# Nanobody variants against a DUF424 domain-containing protein

Target, a DUF424 domain-containing protein from Candidatus Woesearchaeota: MLVVRKISYEHGIILVAADKELLGKRFEEAGLQLDLTSPFYEGAETAESELPSLLKKAYITHLVGKRAVEIAIREGIVDRRNVIEVEGIPHAETVCAEA

Starting nanobody (the binder), numbered sequentially rather than by an antibody scheme: QVQLVESGGGPVEAGGSLRLSCAASGRTSRILTMAWFRQAPGKEREFLSVLWWPIDTTSIADSVKGRFTMSRDPAKITVYLQMNGLKPEDTAVYYCAAAPRFDPILAVRPPHYDDWGQGTQVTVSS

All structures and binding outcomes below come from computed predictions, and none was measured.

## 1. F102L+I105R

With F102L+I105R, both in CDR3, the binder may well bind the target less avidly than the starting design, the initial reference. F102 had rested against target I14 and F40 and made a backbone hydrogen bond to target E93, while I105 lay among target L32, L34 and H91. The variant could not be placed reliably, so its contacts were unknown. A charged arginine would plausibly be unwelcome among those leucines, but this variant could not separate the two mutations.

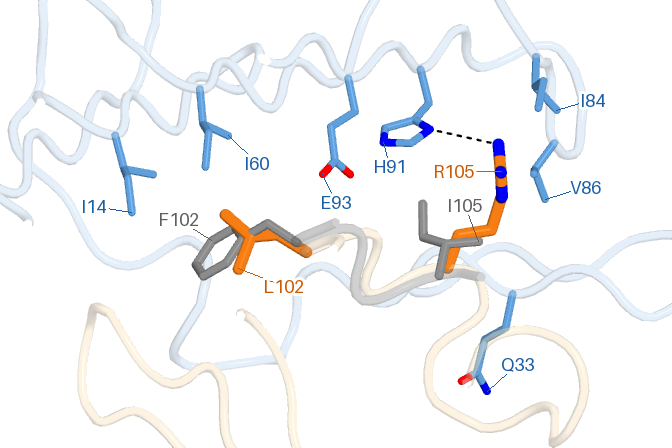
F102L+I105R near target I14, I60, I84, H91 and E93, with old side chains in gray, new ones in orange and target residues in blue. Here and below, any dashes link polar atoms that lie close in one sampled model; the text follows the consensus of the predictions, so the two can differ.

## 2. I55R+L106F

Predicted binding went down with I55R+L106F. In the reference, I55 in CDR2 touched target I7 and F40, and L106 in CDR3 touched target I84. No dependable complex emerged for the variant. One mutation brought charge to a nonpolar contact and the other brought bulk, and either could have been responsible.

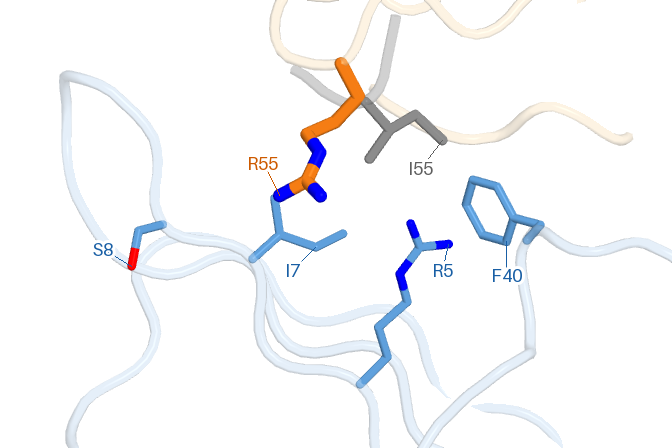
I55R near target R5, I7, S8 and F40, with the variant laid onto the earlier design's pose.

## 3. F102E

Once F102E was introduced, the binder was expected to hold the target more loosely. Its position on the target became uncertain, leaving no new contacts to inspect. Glutamate probably suited the site poorly because it replaced the ring lying against target I14 and F40 with a negative charge, close to the target's own acidic E93.

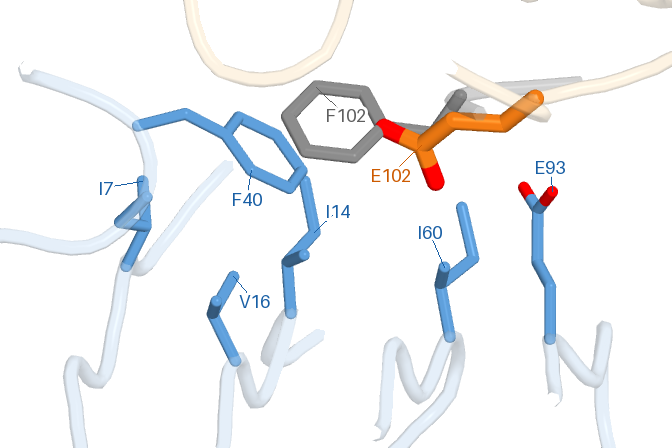
F102E near target I14, F40, I60 and E93.

## 4. L32F+D103V

Introduced into the binder, L32F+D103V gave a compromised predicted affinity. Binder L32 in CDR1 had sat against target Y9 and I60. D103 in CDR3 had hydrogen-bonded to target H91 and, through its backbone, to target E93, although the two acids were uncomfortably close. The variant's binding mode was unresolved. Valine removed the like charge, so any benefit may have been outweighed by crowding from F32, loss of the H91 bond or a poor fit of valine itself.

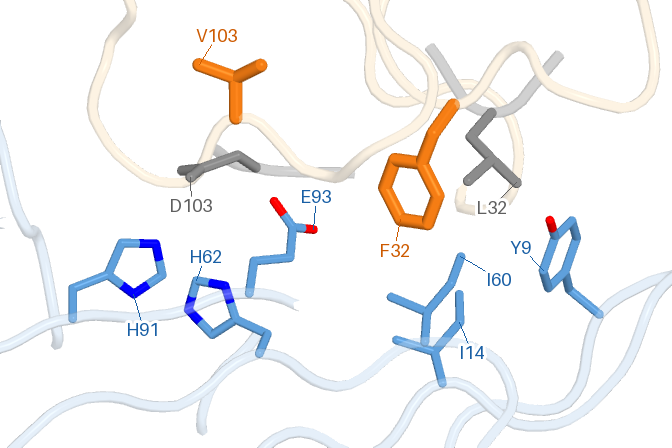
L32F+D103V near target Y9, I60, H91 and E93.

## 5. P104Y

The computed binding call for P104Y was a gain. Like the proline before it, this CDR3 tyrosine lay against target F40, in a helix, and H62, in a strand, but it added a backbone hydrogen bond to target E93. Elsewhere, binder F102 gained contact with target I60, and binder I31 lost its backbone hydrogen bond to target Y9.

Proline lacks a backbone NH, so replacing it may have enabled the new bond, while the tyrosine ring offered a broad surface to its aromatic neighbors. This variant became the reference.

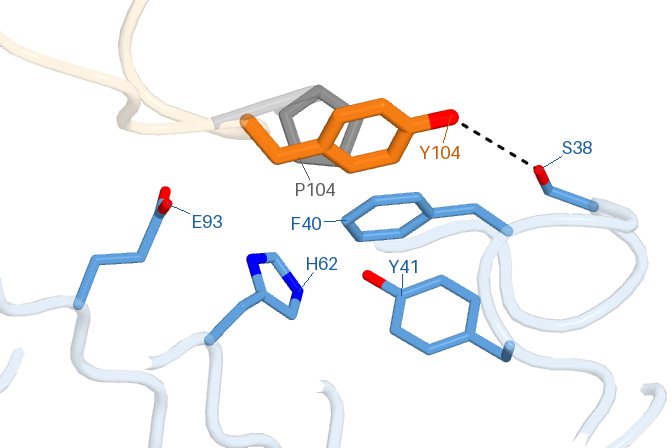
P104Y near target S38, F40, Y41, H62 and E93.

## 6. D103L+V108N

The model suggested that D103L+V108N left affinity far higher than before. L103 kept the backbone hydrogen bond to target E93 without placing a negative charge beside it. Further along CDR3, V108 had only grazed target G31 and L32, whereas N108 hydrogen-bonded to the backbone of G31, in a target loop. Binder I105 lost contact with target L32.

Relief of charge repulsion and the added hydrogen bond were both plausible contributors, but neither mutation was tested alone. Both were carried forward, making P104Y+D103L+V108N the reference.

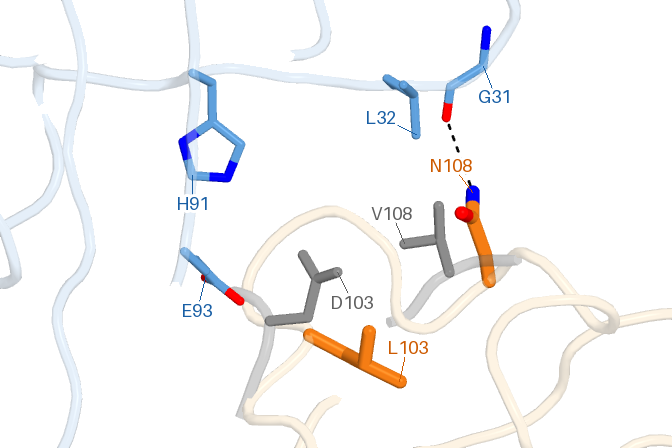
D103L+V108N near target G31, L32, H91 and E93.

## 7. F102L

With F102L, the binder may well bind the target much as before. Leucine retained the phenylalanine's contacts with target F40 and I60 but not with E93, and binder Y104 gained a hydrogen bond to target S38. A nonpolar side chain apparently sufficed here without a ring. That cast suspicion on I105R in variant 1, although the background had since changed. The reference kept F102.

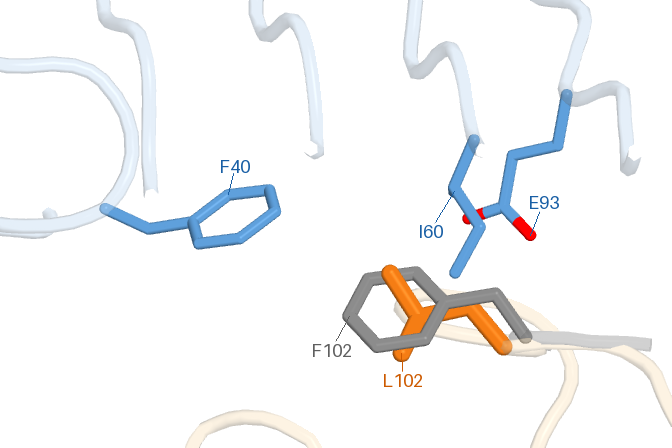
F102L near target F40, I60 and E93.

## 8. P54F

Modelled binding fell sharply with P54F. The CDR2 proline had fitted against target Y9 and I60, but phenylalanine reached only Y9. CDR3 was affected too: F102 lost target I60 and Y104 lost its backbone hydrogen bond to target E93, though Y104 gained a hydrogen bond to target S38. The large ring may have displaced the binder enough to disturb the neighboring loop.

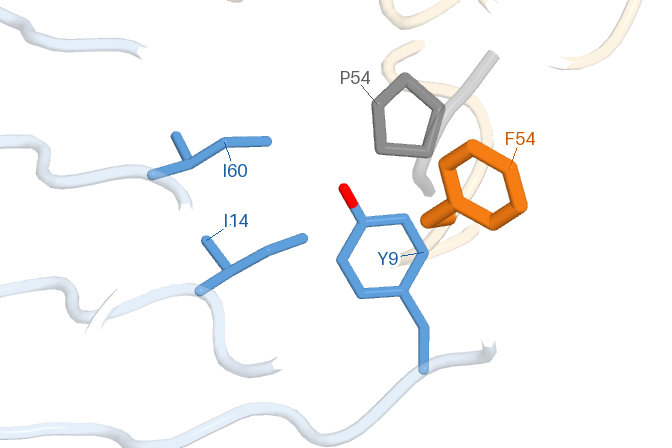
P54F near target Y9, I14 and I60.

## 9. I105L

Once I105L was in place, the binder was predicted to bind more loosely. Isoleucine had contacted target L34, I84 and H91, and leucine kept L34 and H91 but exchanged I84 for H62. The two isomers are similarly hydrophobic, so shape was the likely difference, with isoleucine's branch near the backbone better matching this group of strand residues.

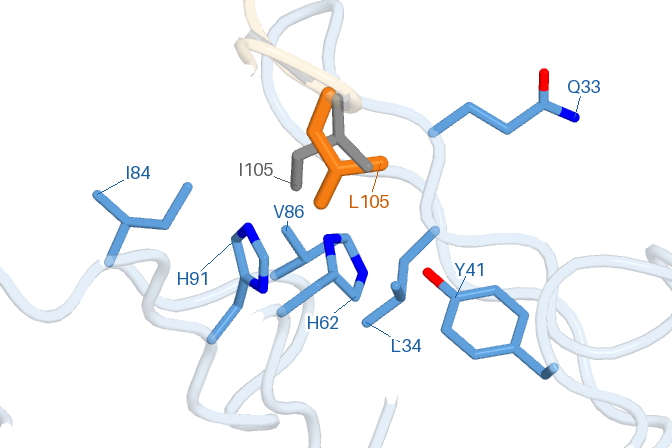
I105L near target L34, H62, I84 and H91.

## 10. P54H+L106F

Added to the reference, P54H+L106F gave a severely compromised predicted affinity. H54 kept target Y9 but touched I14 instead of I60, while F106 met target L32 and I84 just as leucine had.

Other contacts shifted widely. Binder L32 gained target Y9 and lost V95, binder W52 reached target F40, and binder I55 made a backbone hydrogen bond to target R5. Binder R30 lost its salt bridge to target E98, and F102 lost contact with target E93. The missing I60 contact echoed P54F and hinted at position 54, but L106F could not be cleared.

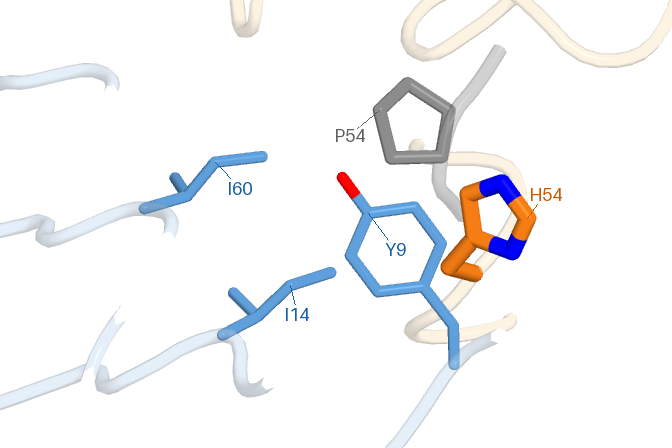
P54H near target Y9, I14 and I60.

## 11. Y104M+N108T

The predicted binding call for Y104M+N108T was a large loss. M104 preserved the contacts with target F40 and H62 and the backbone hydrogen bond to E93, and also leaned against E93. T108 still hydrogen-bonded to the backbone of target G31, while binder F102 lost contact with target E93. These modest changes did not explain so large a drop. A flexible methionine may have filled the site less well than a ring, but its effect was not isolated.

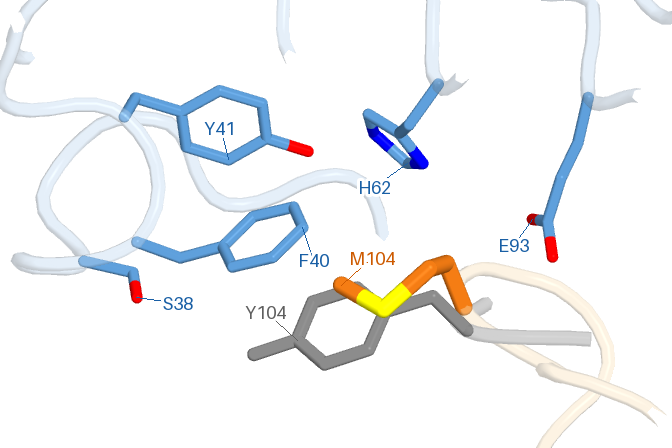
Y104M near target S38, F40, Y41, H62 and E93.

## 12. I105F

The model suggested that I105F left affinity lower than the reference's. Phenylalanine kept target L34 and H91 and reached Y41 and H62, but gave up I84. Binder N108 also lost its hydrogen bond to the backbone of target G31. As with leucine, new neighbors seemed not to compensate for leaving I84, and the added bulk may have nudged the rest of CDR3.

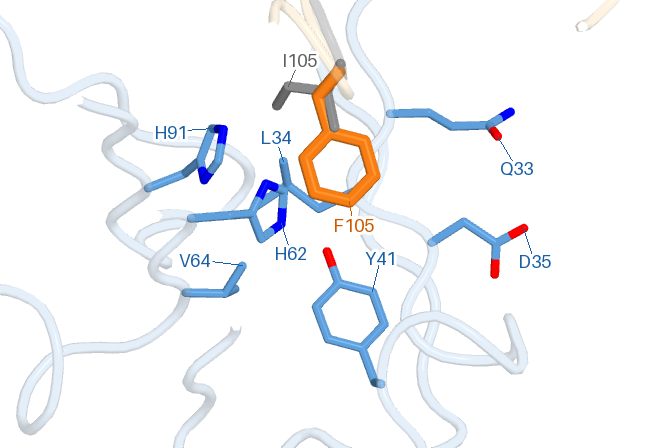
I105F near target L34, Y41, H62 and H91.

## 13. F102Y+I105K

With F102Y+I105K, the binder may well bind the target far less avidly. F102 had contacted target F40, I60 and E93, and I105 had contacted target L34, I84 and H91, but the variant yielded no trustworthy arrangement for comparison. Burying lysine's charge among nonpolar residues would be costly, consistent with the arginine-containing variant 1. The added hydroxyl at position 102 could also have contributed.

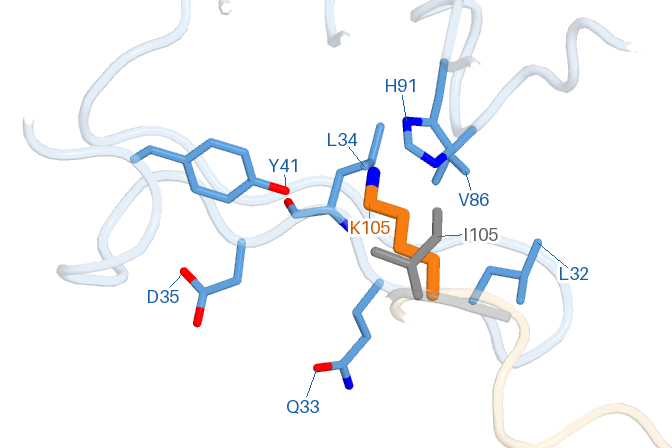
I105K near target L32, L34, Y41 and H91, with the variant laid onto the earlier design's pose.

## 14. P54M

Computed binding went down with P54M. Methionine stayed against target Y9 and picked up I14, but lost proline's contact with I60. The decline was milder than with phenylalanine, perhaps because a flexible nonpolar chain could adapt to the site, though without reproducing proline's compact fit.

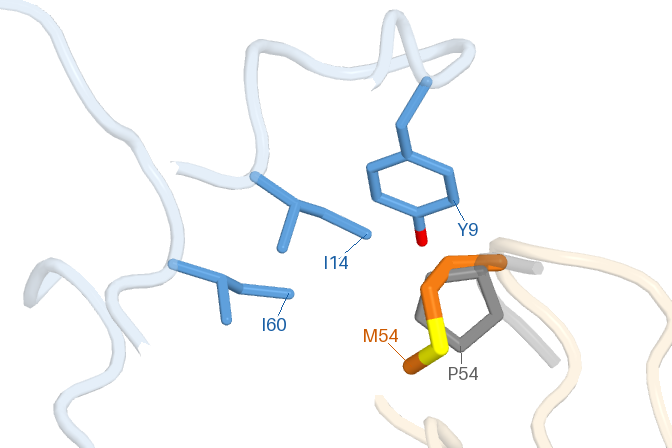
P54M near target Y9, I14 and I60.

## 15. P54N

Once P54N was introduced, the binder was expected to bind much more loosely. Asparagine kept target Y9 and lost I60. Since this small polar residue also fared poorly, bulk alone could not account for the results at position 54. Every replacement had lost I60, suggesting that proline's nonpolar ring, and perhaps its restraint of the CDR2 backbone, mattered.

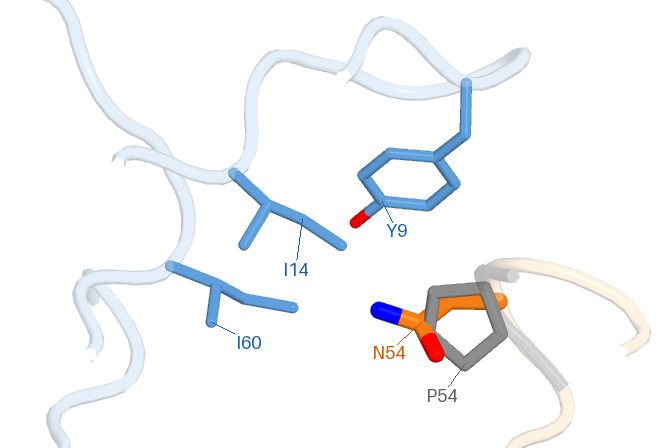
P54N near target Y9, I14 and I60.

## 16. R30H+F102W

Introduced together, R30H+F102W gave a greatly compromised predicted affinity. R30 in CDR1 had formed a salt bridge with target E98, whereas the shorter, mostly neutral histidine made no consistent contact. W102 kept target F40, I60 and E93 and added I14. The lost salt bridge was an obvious candidate, but crowding by tryptophan could not be excluded.

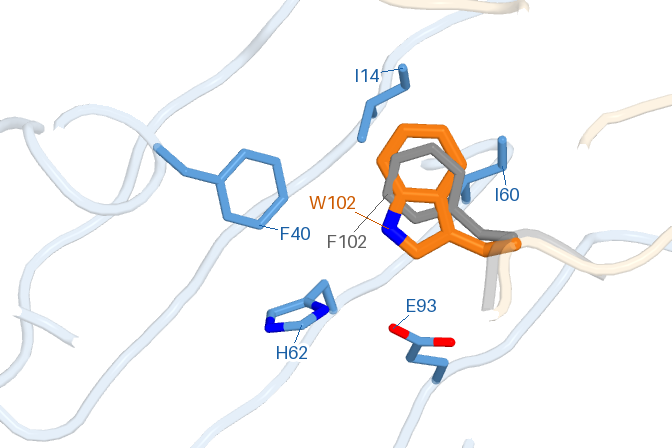
F102W near target I14, F40, I60, H62 and E93.

## Final design and target preferences

The best design overall was variant 6, carrying P104Y+D103L+V108N. It was predicted to bind far better than the starting nanobody, with a confidently modelled interface.

Final sequence: QVQLVESGGGPVEAGGSLRLSCAASGRTSRILTMAWFRQAPGKEREFLSVLWWPIDTTSIADSVKGRFTMSRDPAKITVYLQMNGLKPEDTAVYYCAAAPRFLYILANRPPHYDDWGQGTQVTVSS

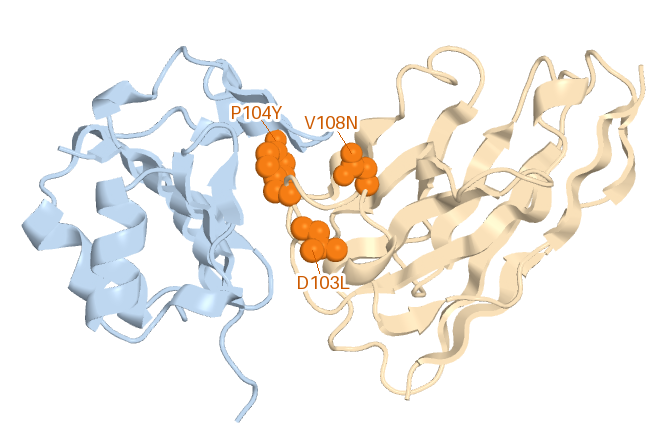
The whole final complex, with the target in pale blue, the binder in pale orange and the side chains changed by P104Y+D103L+V108N as orange spheres.

The predictions favored a largely nonpolar CDR3 fitted closely to the target. Position 102 accepted phenylalanine or leucine against target F40 and I60. The preferred residues that followed were an uncharged leucine at 103 beside target E93, tyrosine at 104 against target F40 and H62, and isoleucine at 105 against target L34, I84 and H91. Binder L106 covered target L32 and I84. Outside CDR3, proline was favored at 54 against target Y9 and I60, supported by binder L32 on target I60 and V95 and binder I55 on target I7.

Polar contacts completed the favored interface: the backbones of binder 103 and 104 bonded to target E93, N108 and R109 bonded to the backbones of target G31 and A30 respectively, and R30 paired with target E98. Their separate contributions were not established.

The predictions argued against glutamate at 102, against replacing P54, and against leucine or phenylalanine at 105. Paired mutations gave less certain warnings about aspartate at 103, positive charge at 55 or 105, larger residues at 32, 102 or 106, and removing R30. Against this target, a matching shape appeared to count for more than reaching additional residues.